An exposed phenylalanine, with leucines nearby and lysines and arginines around them, marks this site on a DUF5050 domain-containing protein from Acidobacteriota.

The target sequence is: MAEKVKKLGLKRDYTKYLYFLDKDGNVCQKPKSGDGKTEIVVDKAVDRDNQYLYFIDKEGDVSRSPRVSRGSKKEAA

The starting design, a 93-residue minibinder, is: SIRDLTFKEAARIDDPDVPNFAGVTVSYKGYTVLDLSMAEIESPDRVIFVANLRDKNGNERDLFFTAERTDKSPTDDDGNTYYYLEVVSAELQ

Predicted structure:
């Protein structure tokens, strides 16, 4: 089940930009076409856990869904 | 290149507004995948992902790829139906 982890209400222009989280937990936008650079639009929105897939939901908030655990057989912490 | 990208396991989309993925596995030949994000759900049948990558020299890049729902709908042991997504395009940034 997906869960909301940060309420932002981010206003987005889907016709121009892709929106995503970077590895540091920033919300970024990148032009869909052309040579435009990725820009941070929300600094440090969340602390990422790489066991999850992160996304911006339709309300403009950060949500996440569980990924399949690849290290489920780890026996040491 | 799509051929260098492995996108494995069905993504289960129970609600087109709130995806619930199970078994999403991504690898890209020649790179370490650091993190995975979904950039956009264009429809229940079409999803854009971003994989954050690092090469062996420590250079970081982003792979934007689009996956579309296939006709394959496997069922798990609990009777849940999955919709397999298949990559139809990829762009390394």
């Amino acid at each position: 089940m997906a869960e909301k982890v940060k309420k932002l209400g981010l206003k987005r222009d889907y016709t121009k930009y892709l929106y995503f989280l970077d590895k540091d937990g920033n919300v970024c936008q990148k032009p869909k076409s052309g040579d435009g650079k990725t820009e941070i639009v929300v600094d440090k929105a969340v602390d990422r856990d790489n066991q999850y897939l992160y996304f911006i939901d339709k309300e403009g908030d950060v949500s996440r869904s569980p990924r399949v655990s690849r290290g489920s057989k780890k026996e040491a912490a | 290149s799509i051929r260098d990208l492995t996108f494995k396991e069905a993504a289960r989309i129970d609600d087109p507004d709130v995806p619930n993925f199970a078994g999403v596995t991504v690898s890209y030949k020649g790179y370490t995948v650091l993190d995975l994000s979904m950039a956009e759900i264009e429809s229940p049948d079409r999803v854009i992902f971003v994989a954050n990558l690092r090469d062996k020299n420590g250079n970081e890049r982003d792979l934007f790829f689009t996956a579309e729902r296939t006709d394959k709908s496997p069922t798990d042991d609990d009777g849940n139906t999955y919709y397999y997504l298949e990559v139809v395009s990829a762009e390394l940034q």

All structures and binding effects here are computed, and only experiments could confirm them. Each step swaps binder residues in the baseline, the best design so far. Target residues are always identified as such.

How does the starting design fare with Val18→Tyr in a loop and Ser37→Val and Ala39→Arg in strand 3?

Result: It ranks far lower, and the variant cannot be placed reliably. Ser37 normally hydrogen-bonds to target Arg48 and the backbone of target Leu21, which valine's side chain cannot do. Arginine may also crowd target Leu18, Tyr19 and Phe20, which Ala39 just grazes.

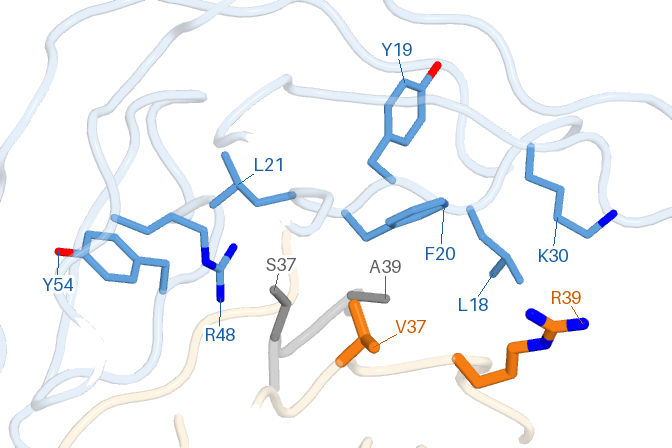
Ser37→Val and Ala39→Arg near target Phe20, Leu21 and Arg48, with old side chains gray, new ones orange and target residues blue. Dashes in these pictures mark polar contacts in a single prediction; a bond that most other predictions lack is treated as absent in the text.

What follows from Gly23→Ala in strand 2, with Glu60→Gln and Asp62→Pro in strand 5?

Result: The variant is predicted to bind worse, and its position is uncertain. Glutamine lacks the charge behind Glu60's salt bridge to target Lys23. Asp62 has no lasting target contact, but proline removes a backbone hydrogen-bond donor and may disturb the strand.

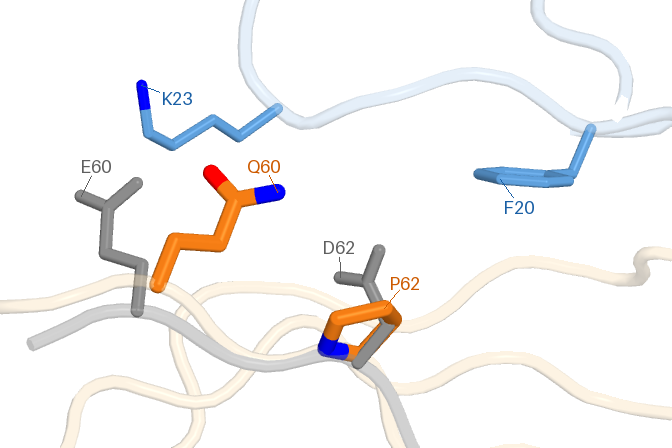
Glu60→Gln and Asp62→Pro, overlaid on the baseline pose, with target Phe20 and Lys23.

Do Phe21→Tyr, Asp35→Leu and Asn52→Arg, in strands 2, 3 and 4, help or hurt?

Result: A weaker binder is expected, with no dependable model of the complex. Leucine cannot keep Asp35's salt bridge to target Arg48, and the new arginine may be repelled by target Lys23 and Arg48. Tyrosine adds a polar hydroxyl to a ring that lay against target Leu53.

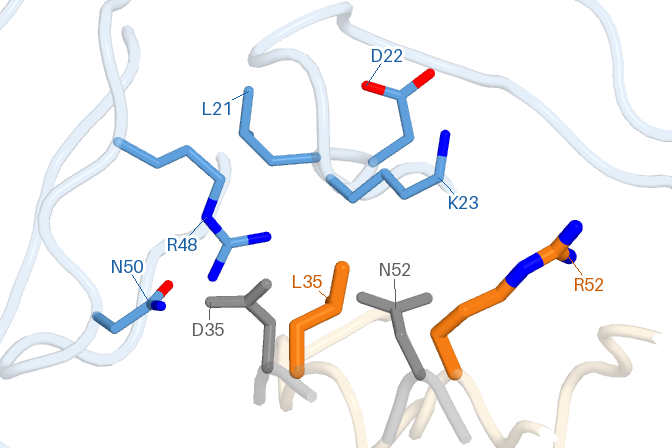
Asp35→Leu and Asn52→Arg with target Asp22, Lys23 and Arg48.

What happens when strand 3 takes Leu36→Trp, Ser37→Asn and Ala39→Ile?

Result: Predicted binding is far worse, and no clear pose emerges. In the baseline, Leu36 rests against target Leu53 while its backbone hydrogen-bonds to target Arg48. All three replacements are larger, so they may keep this strand from lying close to the target.

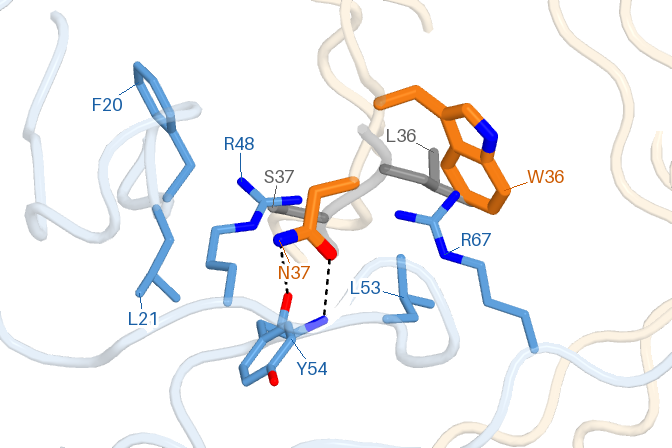
Leu36→Trp and Ser37→Asn with target Leu21, Arg48 and Leu53.

Where does a design with Leu36→Phe, Ala39→Met and Glu60→Asp rank?

Result: It ranks lower, with its placement unresolved. Extra bulk on strand 3 is again a possible cause. Aspartate keeps Glu60's charge but is one carbon shorter, and may reach target Lys23 less easily.

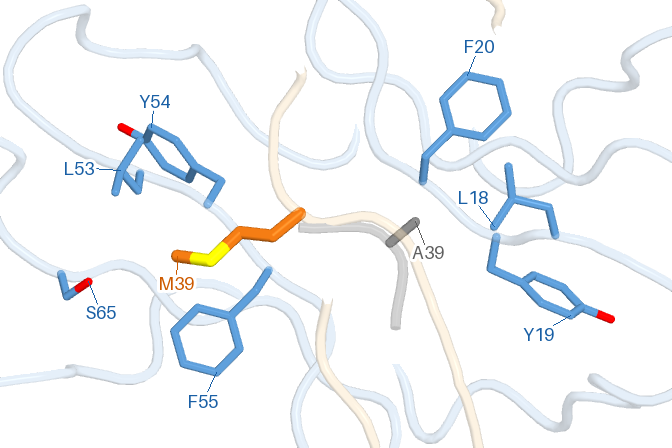
Ala39→Met with target Leu18, Tyr19 and Phe20.

What is the effect of Glu9→Ala in strand 1 and Pro74→Phe in strand 6?

Result: The design is predicted to bind better and becomes the baseline, carrying both swaps forward. Neither position contacts the target consistently, before or after. The binder shifts, however: Asn20 gains a hydrogen bond to the backbone of target Ala2, and Phe21 settles against target Ser65 and bonds to it through its own backbone. The contacts do not explain how the swaps cause this.

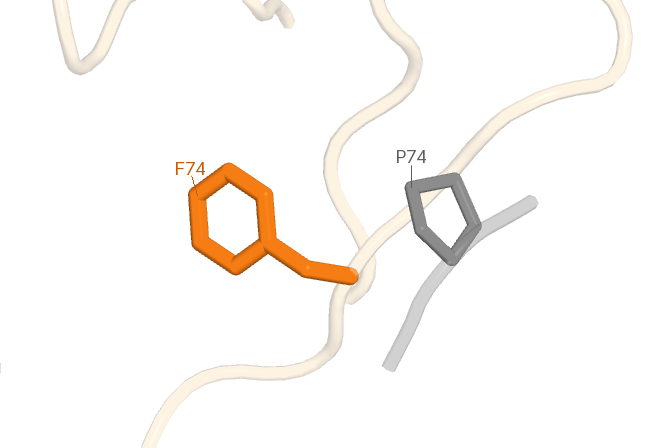
Pro74→Phe, with no target residue near enough to draw.

How does this baseline respond to Phe21→Met, Glu40→Lys and Phe64→Gln?

Result: It is expected to become a far weaker binder, and has no reliable pose. Glu40, on strand 3, forms a salt bridge with target Lys32, so lysine would bring like charges together. Phe64, on strand 5, covers target Leu18, Phe20 and Lys30, a largely hydrophobic surface that probably suits glutamine poorly.

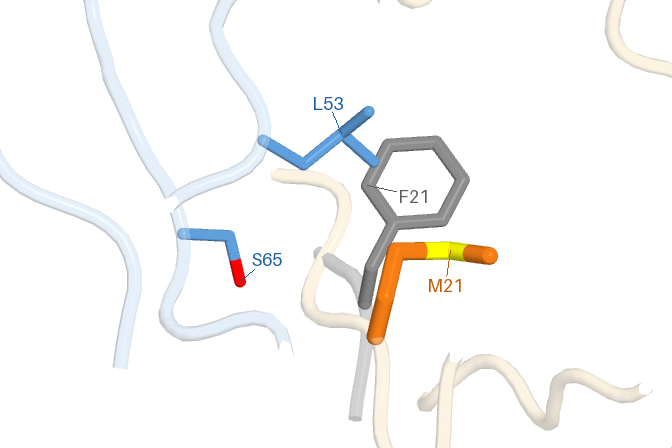
Phe21→Met with target Leu53 and Ser65.

What about Asp35→Met together with Phe64→Tyr?

Result: This pair ranks far lower, leaving the complex poorly defined. Methionine has no charge to offer target Arg48, and tyrosine's hydroxyl may be costly to bury near target Leu18 and Phe20. Either swap could be responsible.

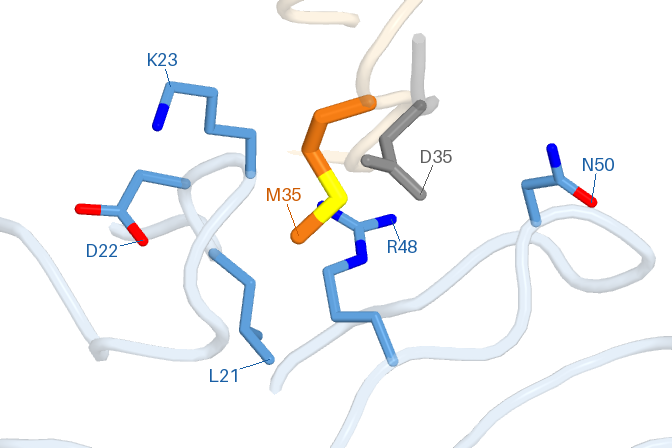
Asp35→Met, overlaid on the baseline pose, with target Lys23, Arg48 and Asn50.

How do three methionines fare, as Phe21→Met, Gly23→Met and Gln93→Met?

Result: The variant is predicted to bind more weakly. Met21 still meets target Leu53 and keeps the backbone hydrogen bond to target Ser65, but loses the ring's packing against that serine. Met93, at the chain's end, trades a hydrogen bond to target Lys30 for simple packing, and Val24 leaves target Leu53. These losses apparently outweigh the gains, including a backbone hydrogen bond between Met23 and target Val68.

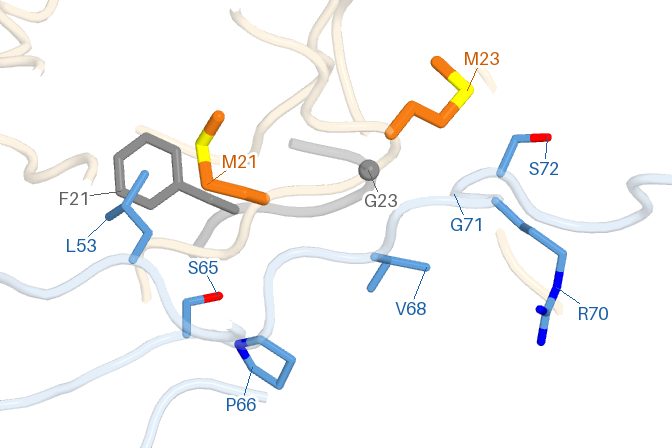
Phe21→Met and Gly23→Met with target Leu53, Ser65 and Val68.

What do Val26→Leu, Glu40→Ile and Phe64→Ile do to the ranking?

Result: The design ranks far lower. Ile40 reaches target Tyr14 but gives up target Leu18 and the salt bridge to target Lys32. Ile64 keeps target Leu18 and Lys30 yet loses target Phe20, which suggests that contact between the two phenyl rings is valuable. Position 26 hardly engages the target either way.

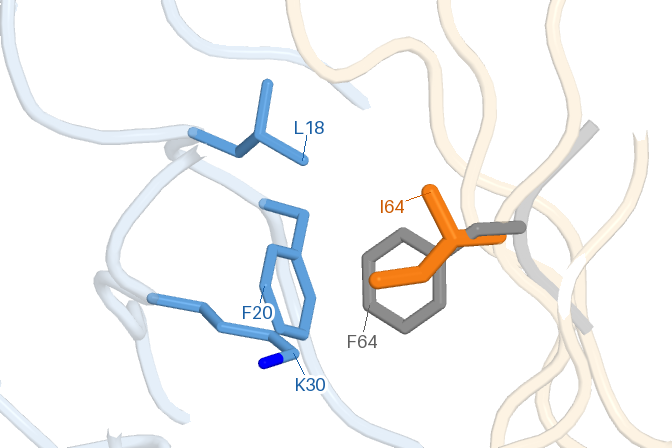
Phe64→Ile with target Leu18, Phe20 and Lys30.

What comes of adding two aromatic side chains, Gly23→Trp and Ser37→Tyr?

Result: The design is predicted to bind far worse. Trp23 only brushes target Arg67 and Val68. Tyr37 lies against target Leu21 and Tyr54 and bonds to the backbone of target Asp22, but serine's hydrogen bonds are gone. The binder shifts, gaining some contacts while losing backbone hydrogen bonds from Phe21 to target Ser65 and from Leu36 to target Tyr54. The added bulk plausibly displaces the strands.

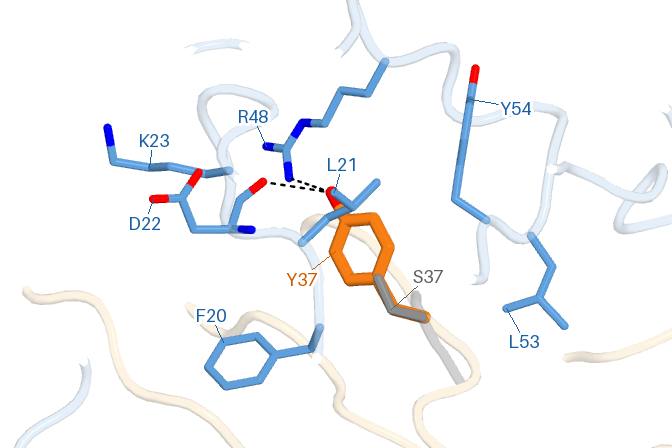
Ser37→Tyr with target Leu21, Asp22, Arg48 and Tyr54.

How do the neighbouring swaps Pro19→Phe and Asn20→Ile fare, where a loop enters strand 2?

Result: The variant is expected to be a weaker binder. Pro19 sits against target Phe55, whereas the larger phenylalanine finds no stable partner. Isoleucine loses Asn20's hydrogen bond to the backbone of target Ala2 and only skims target Met1 and Ser65, so the extra hydrophobic surface seems to go unused.

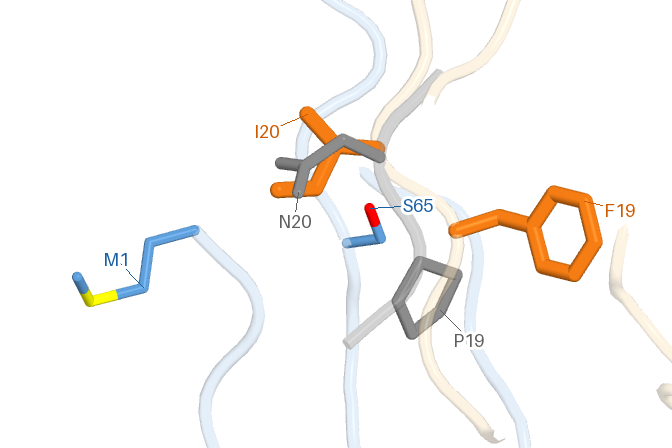
Pro19→Phe and Asn20→Ile near target Met1 and Ser65, with the old binder overlaid on the new pose.

Is predicted binding better or worse with Gly23→Arg and Met38→Thr?

Result: It is far worse, with no trustworthy placement. Met38, on strand 3, pairs its backbone with that of target Tyr54 and rests its side chain on target Phe55. Smaller, polar threonine may cover that surface poorly, while Arg23 would add positive charge near target Arg67.

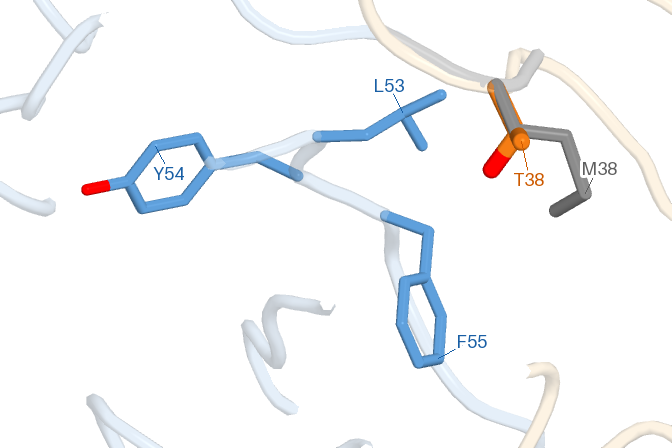
Met38→Thr with target Leu53, Tyr54 and Phe55.

What happens with Asp17→Trp, Ser37→Trp and Met38→Phe?

Result: A far weaker binder is expected, and its pose is uncertain. Asp17 normally lies against target Lys58. Tryptophan at 37 removes the small hydroxyl that links target Leu21 and Arg48, and adjacent aromatic residues may be too bulky for strand 3.

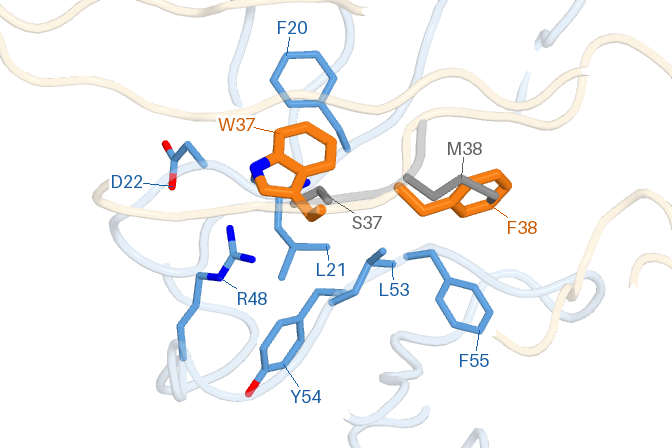
Ser37→Trp and Met38→Phe, overlaid on the baseline pose, with target Arg48, Tyr54 and Phe55.

What happens with Met38→Ile, Asn52→Phe and Gln93→Asn?

Result: The design is predicted to bind far more tightly, and all three swaps join the baseline. Ile38 keeps the backbone pairing with target Tyr54 and contacts target Leu53 as well as Phe55. Its branched, hydrophobic side chain generally suits strands. Phe52 gives up a hydrogen bond to the backbone of target Lys23, but stays against target Asp22 and Lys23 and now reaches target Phe20. Asn93 loses the hydrogen bond to target Lys30.

The binder also shifts, exchanging several hydrogen bonds and giving Asp35 a salt bridge to target Arg67. Fuller hydrophobic packing is a likely reason for the gain, though no swap is tested alone.

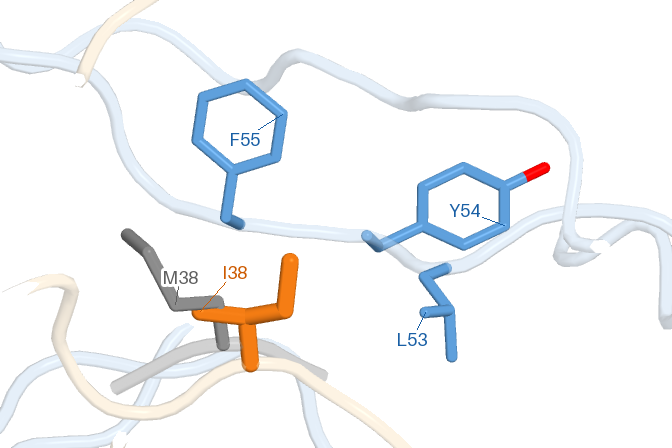
Met38→Ile with target Leu53, Tyr54 and Phe55.

How do Pro19→Asp and Phe52→Tyr compare with this baseline?

Result: The variant ranks far lower. Asp19 pairs its backbone with target Met1 and Ala2, abandoning proline's contacts with target Phe55 and Ser65. Tyr52 hydrogen-bonds to the backbone of target Leu21 but loses target Phe20. Both swaps trade hydrophobic contact for polar bonds, apparently a poor exchange here.

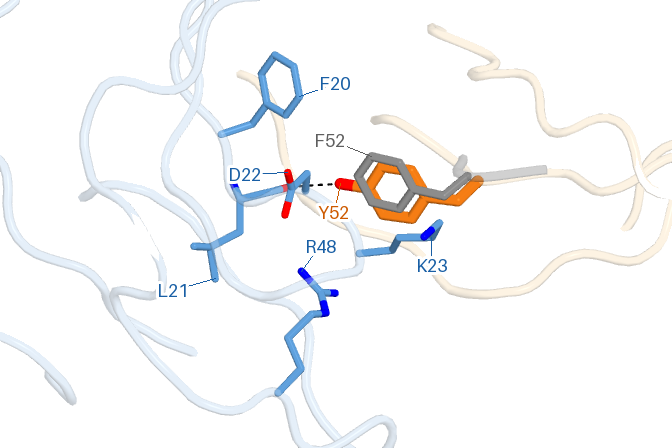
Phe52→Tyr with target Phe20, Leu21, Asp22 and Lys23.

The best design overall carries Glu9→Ala, Met38→Ile, Asn52→Phe, Pro74→Phe and Gln93→Asn, and is predicted to bind far better than the start, with a confidently modelled interface.

Its sequence is: SIRDLTFKAAARIDDPDVPNFAGVTVSYKGYTVLDLSIAEIESPDRVIFVAFLRDKNGNERDLFFTAERTDKSFTDDDGNTYYYLEVVSAELN

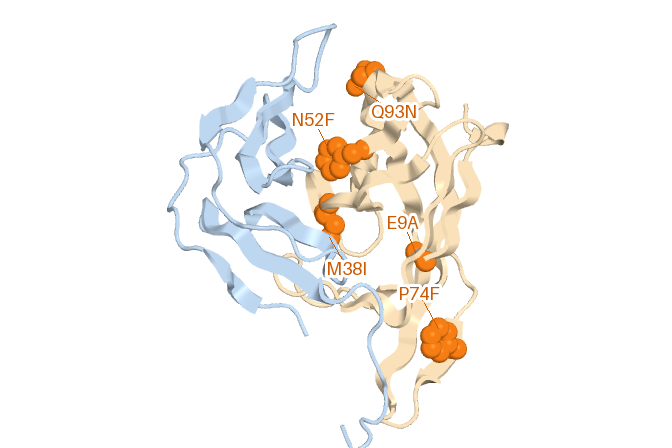
The whole final complex, with the target pale blue, the binder pale orange and side chains that differ from the start as orange spheres.

Because swaps always come in groups, preferences at single positions are inferences. The predictions favor a binder that covers two hydrophobic patches. Phe52, Phe64, Val50 and Ile48 cover the patch at target Leu18 and Phe20, while Pro19, Phe21, Val24, Leu36 and Ile38 cover the one at target Leu53 and Phe55. Backbone hydrogen bonds to target Tyr54, Arg67 and Ser69 hold the strands close, and small residues are favored along them: glycine at 23, alanine at 39 and a hydrogen-bonding serine at 37. Acidic side chains suit the basic surroundings, with Asp35 facing target Arg48 and Arg67, Glu40 facing target Lys32, and Glu60 facing target Lys23.

The predictions disfavor designs that enlarge positions 23, 36, 37 or 39, remove those negative charges, replace Pro19, or put polar groups, even tyrosine's hydroxyl, at 21, 52 or 64.